A phenylalanine, one helical turn from a tryptophan, marks the binding site on this target, an LpdD-like chaperone-like domain-containing protein from Bacillaceae. The binder is a nanobody. All structures and shifts in binding described here come from a computer model, and none is measured.

Target sequence: MVKCEITRVGEDDLILVTGGTKPHIGAIVLCTWDGIQAHVVSHGLPHHKEEKLYIELAQLWCTTFKKNVVLTGGIHIDNATKEDIEMLVNKTWESFFLLMANNKVSIIK

Starting nanobody: QVQLQESGGGLVQPGGSLRLSCAASGTSFFSNTVGWYRQAPGKERELVASINRDGIILYAESVEGRFTISRDNVKNTLYLQMNSLKPEDTAMYYCRDFYRSSWGQGTQVTVSS

Predicted structure:
């Protein structure tokens, strides 16, 4: 199961993406909107592969909503198979797009 | 292995319409979150529209009301109907399957007089 949670920090967003059996921090991404384009700074923890995915998520949020965002969290399953990893990636995108859809409704109001 | 093939791009006048198609093999569009991105020269790639397996749709604000995403489960094909096209819609359009993180090669849409 993958969970995406958002906390507003003024006009900026903080998003926590967690999943698997042992949630922890595996990566952190800052994506800032300068009025024209997104700028990304990230750090991945050793032995964690979430950084690339989290960069994609943060960039998507930042360019879609034109907002600064910090995205962090981690996804871990002990002894994950290739199929487990693919399922977690799919569930991550599913959860994240639901968060985006909900955020769009909130902005319109 | 997932293969995605976009088509339907072209040159069109402002106010015109185009319908983009993305045919897929190696994946099922109705089971995945799928969508369209675009990238204009010198700009960031941006999401245009997405649809998840439950039929929840997200549009970029700049295209909402003008573009419609849909899919055909029998043909395993994703569509983007683009109406009221504007010069700022000029871009390379890519289809994406988020389950496999796969991209197509893109199809060019050019809107100019």
């Amino acid at each position: 199961m993958v969970k995406c949670e958002i906390t507003r920090v003024g006009e900026d967003d903080l998003i926590l993406v967690t999943g698997g059996t042992k949630p922890h921090i595996g990566a952190i991404v800052l994506c800032t909107w300068d009025g024209i384009q997104a700028h990304v700074v990230s750090h991945g923890l050793p032995h964690h592969k979430e950084e690339k995915l989290y960069i994609e998520l943060a960039q998507l949020w930042c360019t879609t909503f034109k907002k600064n965002v910090v995205l962090t969290g981690g996804i871990h399953i002990d002894n994950a198979t290739k199929e487990d990893i693919e399922m977690l990636v799919n569930k991550t995108w599913e959860s994240f797009f639901l968060l985006m859809a909900n955020n769009k409704v909130s902005i319109i109001k | 292995q997932v293969q995605l093939q976009e088509s339907g791009g072209g040159l069109v006048q402002p106010g015109g319409s185009l319908r983009l198609s993305c045919a897929a093999s190696g994946t099922s569009f109705f089971s995945n979150t799928v969508g369209w991105y675009r990238q204009a020269p010198g700009k960031e790639r941006e999401l245009v529209a997405s649809i998840n397996r439950d039929g929840i749709i997200l549009y970029a604000e700049s295209v909402e009301g003008r573009f419609t995403i849909s899919r055909d489960n029998v043909k395993n094909t994703l569509y983007l109907q683009m109406n009221s096209l504007k010069p700022e819609d000029t871009a390379m359009y890519y289809c994406r399957d988020f389950y496999r993180s796969s991209w197509g090669q893109g199809t060019q849409v050019t809107v100019s007089s």

Numbering runs sequentially along each chain, without an antibody scheme. Every change is made in the nanobody, and each mutant is built on and compared with the best design so far.

## Mutant 1

Q: What do S50V in CDR2 and F98M in CDR3 do?

A: The pair is predicted to be tolerated, with no clear gain, and is not kept. Val50 rests against target Phe97 as serine did. Met98 keeps the old ring's contact with target Trp93 but loses Phe97, so an aromatic side chain seems dispensable here.

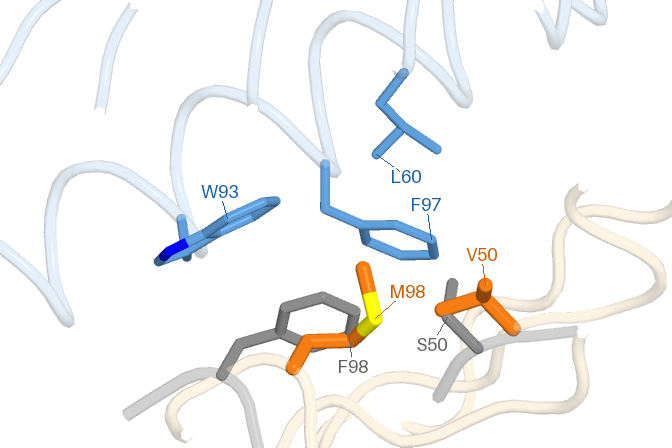
F98M and S50V near target Leu60, Trp93 and Phe97, with old side chains gray, new ones orange and target residues blue. In every panel, a dashed line is a polar contact in that particular model; the description keeps to bonds found in a majority of the models.

## Mutant 2

Q: How does L58Y in CDR2 fare with R96T in CDR3?

A: Predicted affinity is far lower, and both are dropped. The model cannot place this mutant reliably. Leu58 lay against target Met100 and Lys104, where tyrosine may be too bulky, and threonine cannot reproduce Arg96's salt bridge to target Glu56.

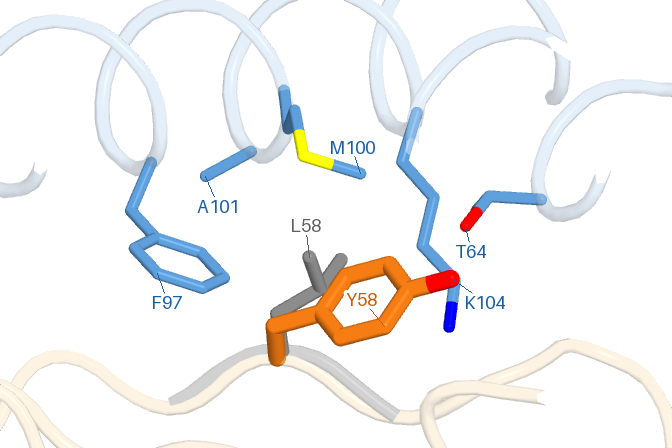
L58Y laid onto the earlier design's pose, near target Thr64, Phe97, Met100, Ala101 and Lys104.

## Mutant 3

Q: What follows from I56S in CDR2 and F98L?

A: They are predicted to be very damaging and are discarded. No dependable complex emerges. Ile56 only grazed target Leu98 and Ala101, while the nanobody's Phe98 met target Trp93 and Phe97. Shrinking both may remove too much nonpolar surface.

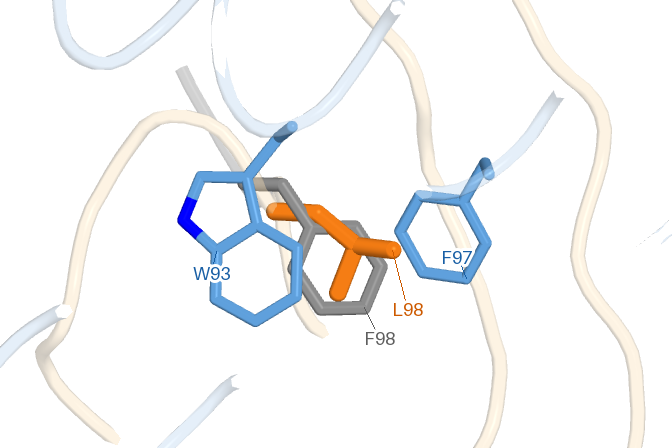
F98L laid onto the earlier design's pose, near target Trp93 and Phe97.

## Mutant 4

Q: What happens with L58I and, in CDR3, Y99N?

A: This mutant is predicted to improve binding and becomes the best design so far. Ile58 trades leucine's contact with target Lys104 for Phe97 and Ala101 while keeping Met100, so its branching may suit that nonpolar patch. Asn99 hydrogen-bonds to target Asn90, which tyrosine simply leaned on. The nanobody's Phe98 also gains target Leu60.

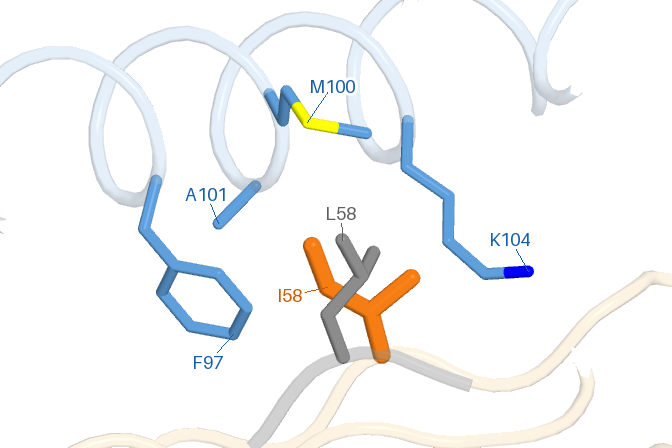
L58I near target Phe97, Met100, Ala101 and Lys104.

## Mutant 5

Q: What is the effect of N52L in CDR2 plus F98W?

A: The combination is expected to hurt badly and is set aside. Its binding position is uncertain. Asn52 lay against target Phe97, while Phe98 touched target Leu60 and Trp93 and made a backbone hydrogen bond to the latter. Tryptophan may crowd that space, though Leu52 could also be responsible.

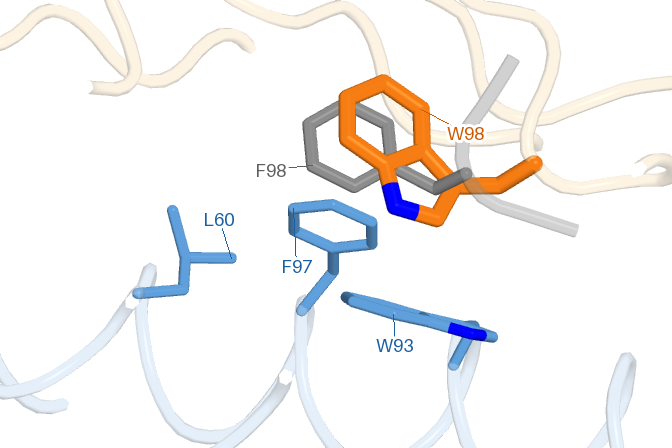
F98W near target Leu60, Trp93 and Phe97.

## Mutant 6

Q: How do I58L and N99S compare?

A: Predicted affinity is lower, so Ile58 and Asn99 stay. Leu58 keeps target Phe97 and Met100 but misses Ala101, and the shorter Ser99 touches target Asn90 without a hydrogen bond. The nanobody also loses Glu44's contact with target Gln37, Glu46's salt bridge to target Lys66 and Phe98's contact with target Leu60.

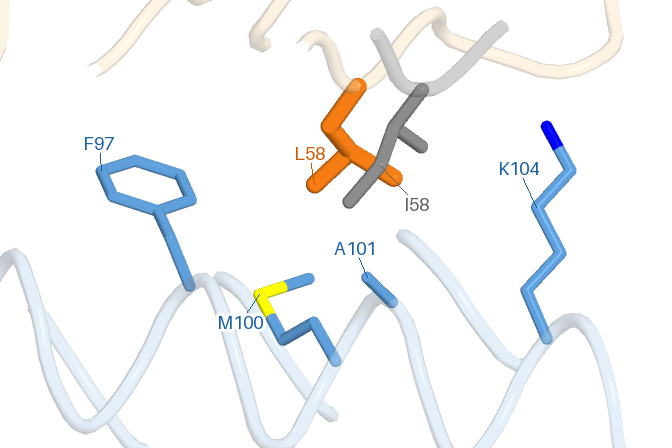
I58L near target Phe97, Met100, Ala101 and Lys104.

## Mutant 7

Q: What comes of T33V in CDR1 with N99H?

A: They are predicted to be advantageous, and both carry forward. Val33 meets target Phe97 as threonine did, with a methyl replacing the hydroxyl, which plausibly suits the ring. His99 keeps the hydrogen bond to target Asn90 and adds packing against Asn90 and Trp93. The nanobody's Ser50 loosens its contact with Phe97.

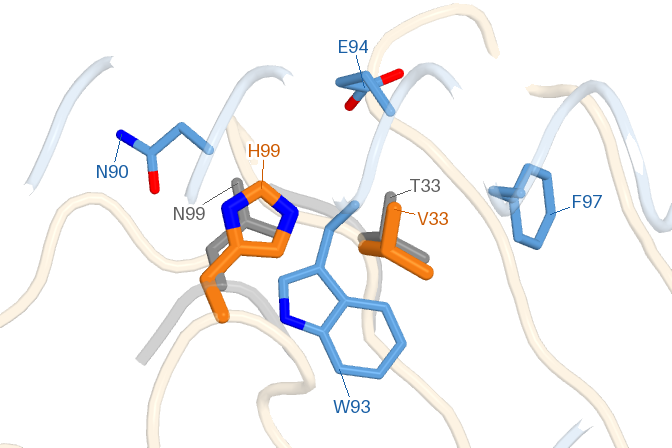
N99H and T33V near target Asn90, Trp93, Glu94 and Phe97.

## Mutant 8

Q: What do S50D and N52S do to binding?

A: They are predicted to impair it severely, and neither is retained. The model finds no convincing arrangement. Ser50 skimmed target Phe97, an unwelcoming neighbor for a charged aspartate. Asn52 touched that ring and hydrogen-bonded to target Glu94, a double role for which serine may be too short.

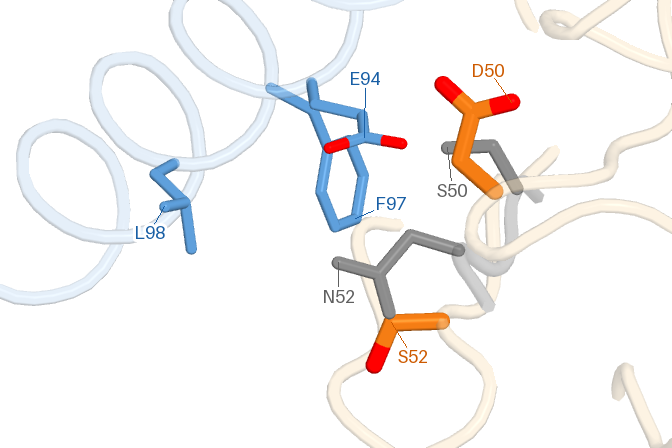
N52S and S50D near target Glu94, Phe97 and Leu98.

## Mutant 9

Q: What about two leucines, V33L and S50L?

A: They are predicted to be harmless but no better, so Val33 and Ser50 remain. Leu33 adds target Trp93 to its Phe97 contact, Leu50 settles against Phe97, and the nanobody's Asn32 reaches target Glu94. Losses in CDR3 may cancel these gains: Phe98 gives up target Leu60 and its backbone bond to Trp93, and His99 leaves Trp93.

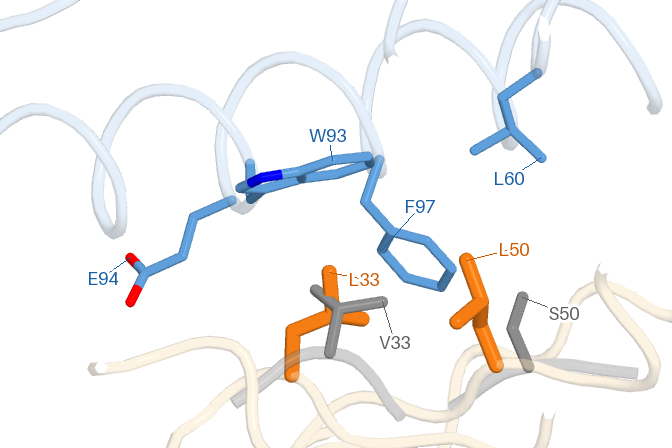
V33L and S50L near target Leu60, Trp93, Glu94 and Phe97.

## Mutant 10

Q: How do S31M and V33N, both in CDR1, perform?

A: The pair is predicted to be highly harmful and goes no further. There is no trustworthy complex to inspect. Ser31 only brushed target Glu94, whereas Val33 sat against target Phe97. A polar amide may suit that ring poorly, though the longer Met31 could contribute.

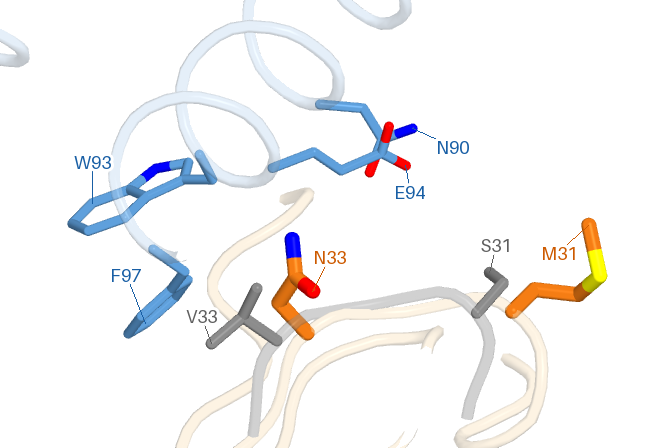
V33N and S31M near target Asn90, Trp93, Glu94 and Phe97.

## Mutant 11

Q: What is the result of V33H with R96H?

A: Predicted affinity is much lower, and both are rejected. His33 reaches target Trp93 and Glu94 as well as Phe97, and the nanobody's Ser50 regains Phe97 while its Ile56 loses it. His96 makes a hydrogen bond to target Glu56 in place of arginine's salt bridge. Histidine is mostly uncharged, so the lost ion pair may outweigh the added packing.

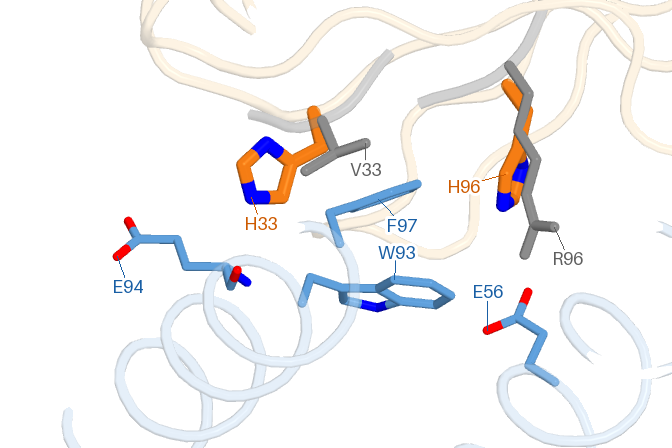
V33H and R96H near target Glu56, Trp93, Glu94 and Phe97.

## Mutant 12

Q: How does the nanobody respond to S50F and I57V in CDR2?

A: These changes are expected to hurt and are not adopted. Phe50 bridges target Leu60 and Phe97, far more than serine did, and Val57 grazes Phe97 where isoleucine had no lasting contact. However, Phe98 loses target Leu60 and its backbone bond to Trp93, and His99 loses Trp93. The new ring may displace CDR3.

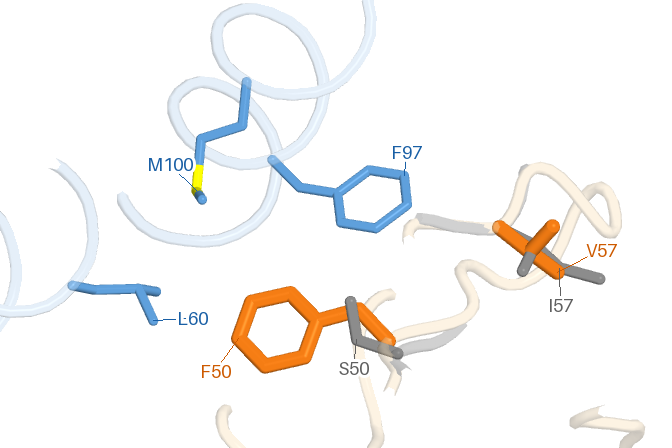
S50F and I57V near target Leu60, Phe97 and Met100.

## Mutant 13

Q: What do I51P and I56L bring to CDR2?

A: They are predicted to impair binding greatly and are left behind. Pro51 loses isoleucine's faint touch on target Phe97, and Leu56 moves from Phe97 to target Leu98 and Ala101. The nanobody's Ser50 and Phe98 gain Phe97, but Asn52 loses it, and Phe98 loses target Leu60 and its backbone bond to Trp93. Proline, lacking a backbone NH, may distort the strand.

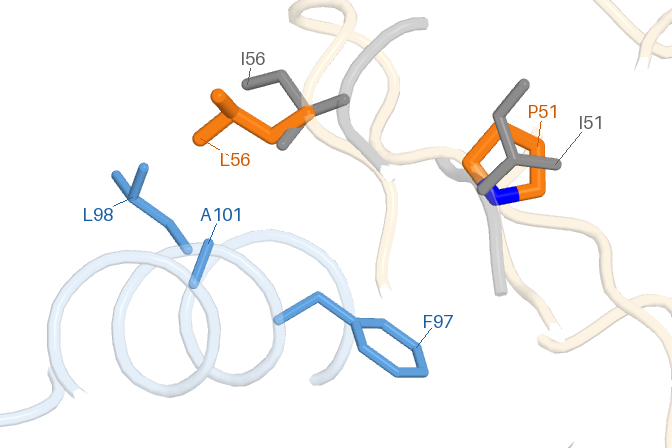
I56L and I51P near target Phe97, Leu98 and Ala101.

## Mutant 14

Q: What happens when V33L is paired with R96F?

A: This is predicted to be severely damaging, and the best design so far stands. The model settles on no reliable pose. Val33 touched target Phe97, as leucine did in mutant 9 without a predicted penalty. Suspicion therefore falls on Phe96, which cannot replace arginine's salt bridge to target Glu56.

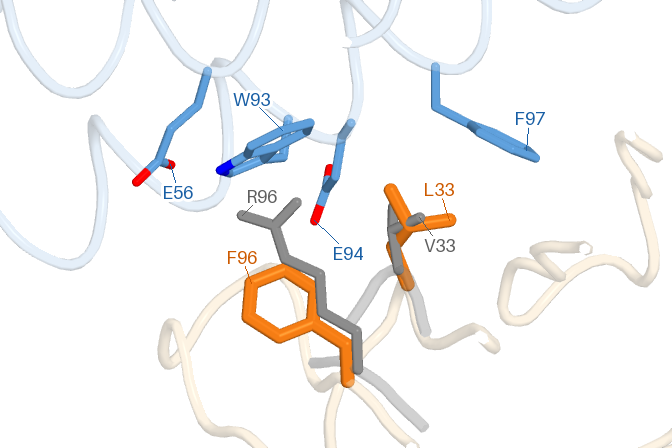
V33L and R96F near target Glu56, Trp93, Glu94 and Phe97.

## Mutant 15

Q: What is the effect of I56R together with R96Y?

A: Predicted affinity is drastically lower, so neither is kept. The placement on the target is again doubtful. Arg56 puts a charge where isoleucine met target Phe97, and Tyr96 removes the charge that paired with target Glu56. Either could explain the result.

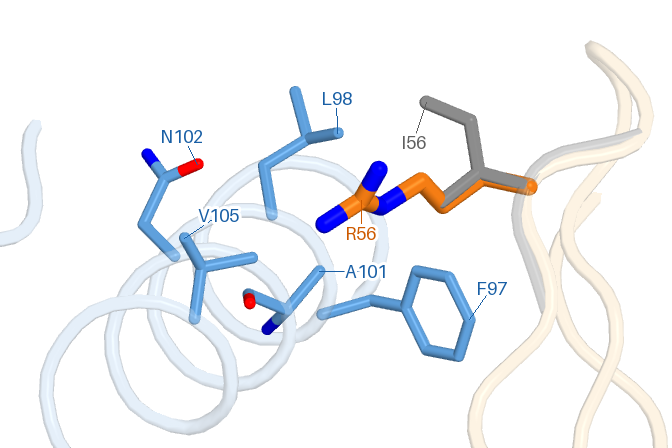
I56R laid onto the earlier design's pose, near target Phe97, Leu98, Ala101, Asn102 and Val105.

## Mutant 16

Q: How do F30K in CDR1 and F98N fare?

A: They are predicted to be helpful, giving a new best design so far. Position 30 has no persistent target contact as either residue. Asn98 keeps the packing and backbone hydrogen bond to target Trp93 but gives up Leu60. These contacts do not explain the gain, and neither change is tested alone.

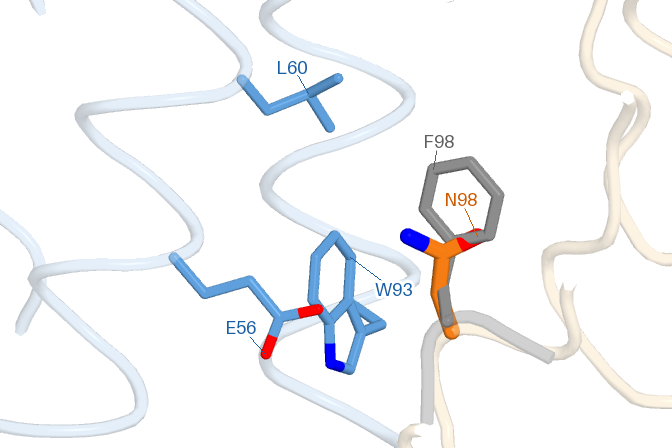
F98N near target Glu56, Leu60 and Trp93.

## Mutant 17

Q: What follows from S50W and, in CDR2, Y59E?

A: They are expected to hurt considerably and are discarded. Where serine skimmed target Phe97, Trp50 meets Leu60, Trp93, Phe97 and Met100. Glu59 loses tyrosine's backbone hydrogen bond to target Lys104 and hardly reaches it, despite their opposite charges. The nanobody's Val33, Tyr37 and Glu44 lose target Trp93, Leu60 and Gln37, respectively, suggesting that the large ring wedges the surfaces apart.

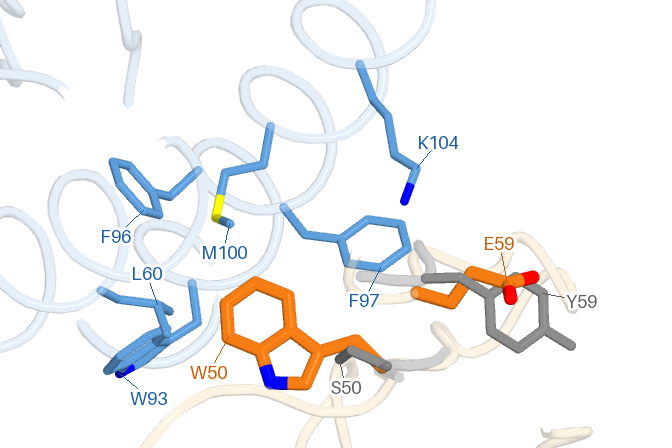
S50W and Y59E near target Leu60, Trp93, Phe96, Phe97, Met100 and Lys104.

## The resulting design

Mutant 16 is the best overall, carrying F30K, T33V, L58I, F98N and Y99H relative to the start. Its predicted affinity is far higher than the starting nanobody's, and its interface is modelled with confidence.

Final nanobody: QVQLQESGGGLVQPGGSLRLSCAASGTSFKSNVVGWYRQAPGKERELVASINRDGIIIYAESVEGRFTISRDNVKNTLYLQMNSLKPEDTAMYYCRDNHRSSWGQGTQVTVSS

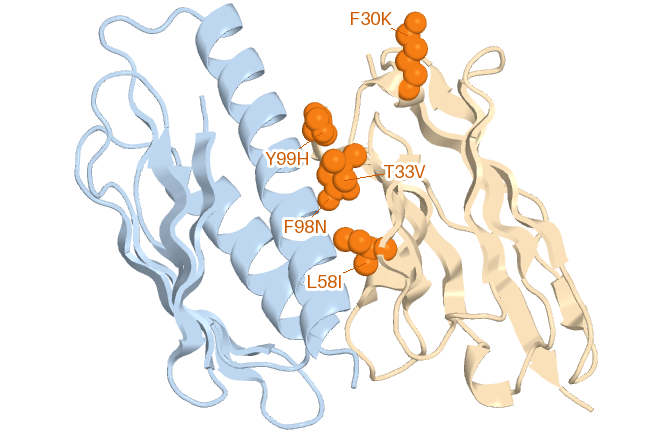
The whole final complex, with the target pale blue, the nanobody pale orange and side chains that differ from the start as orange spheres.

## What this target wants

The predictions favor moderately sized nonpolar side chains around target Phe97, supplied by the nanobody's Val33, Ile56 and Ile58, the last also covering target Met100 and Ala101. Polar residues work where they find partners: Asn52 bonds to target Glu94, His99 bonds to target Asn90 while touching Trp93, and Asn98 holds Trp93 through packing and a backbone bond.

They also favor the long, positive Arg96 opposite target Glu56. Every mutant replacing it has far lower predicted affinity, although each carries a second change. Around this core, the nanobody's Tyr37 and Leu47 cover target Leu60, its Glu46 and Glu64 pair with target Lys66 and Lys104, and Tyr59 adds a backbone bond to Lys104.

On the same paired evidence, the predictions argue against aromatic rings or aspartate at nanobody position 50, asparagine or histidine at 33, proline at 51, and replacing Asn52 or Ile56. They favor added packing only where the existing hydrogen bonds and salt bridges survive.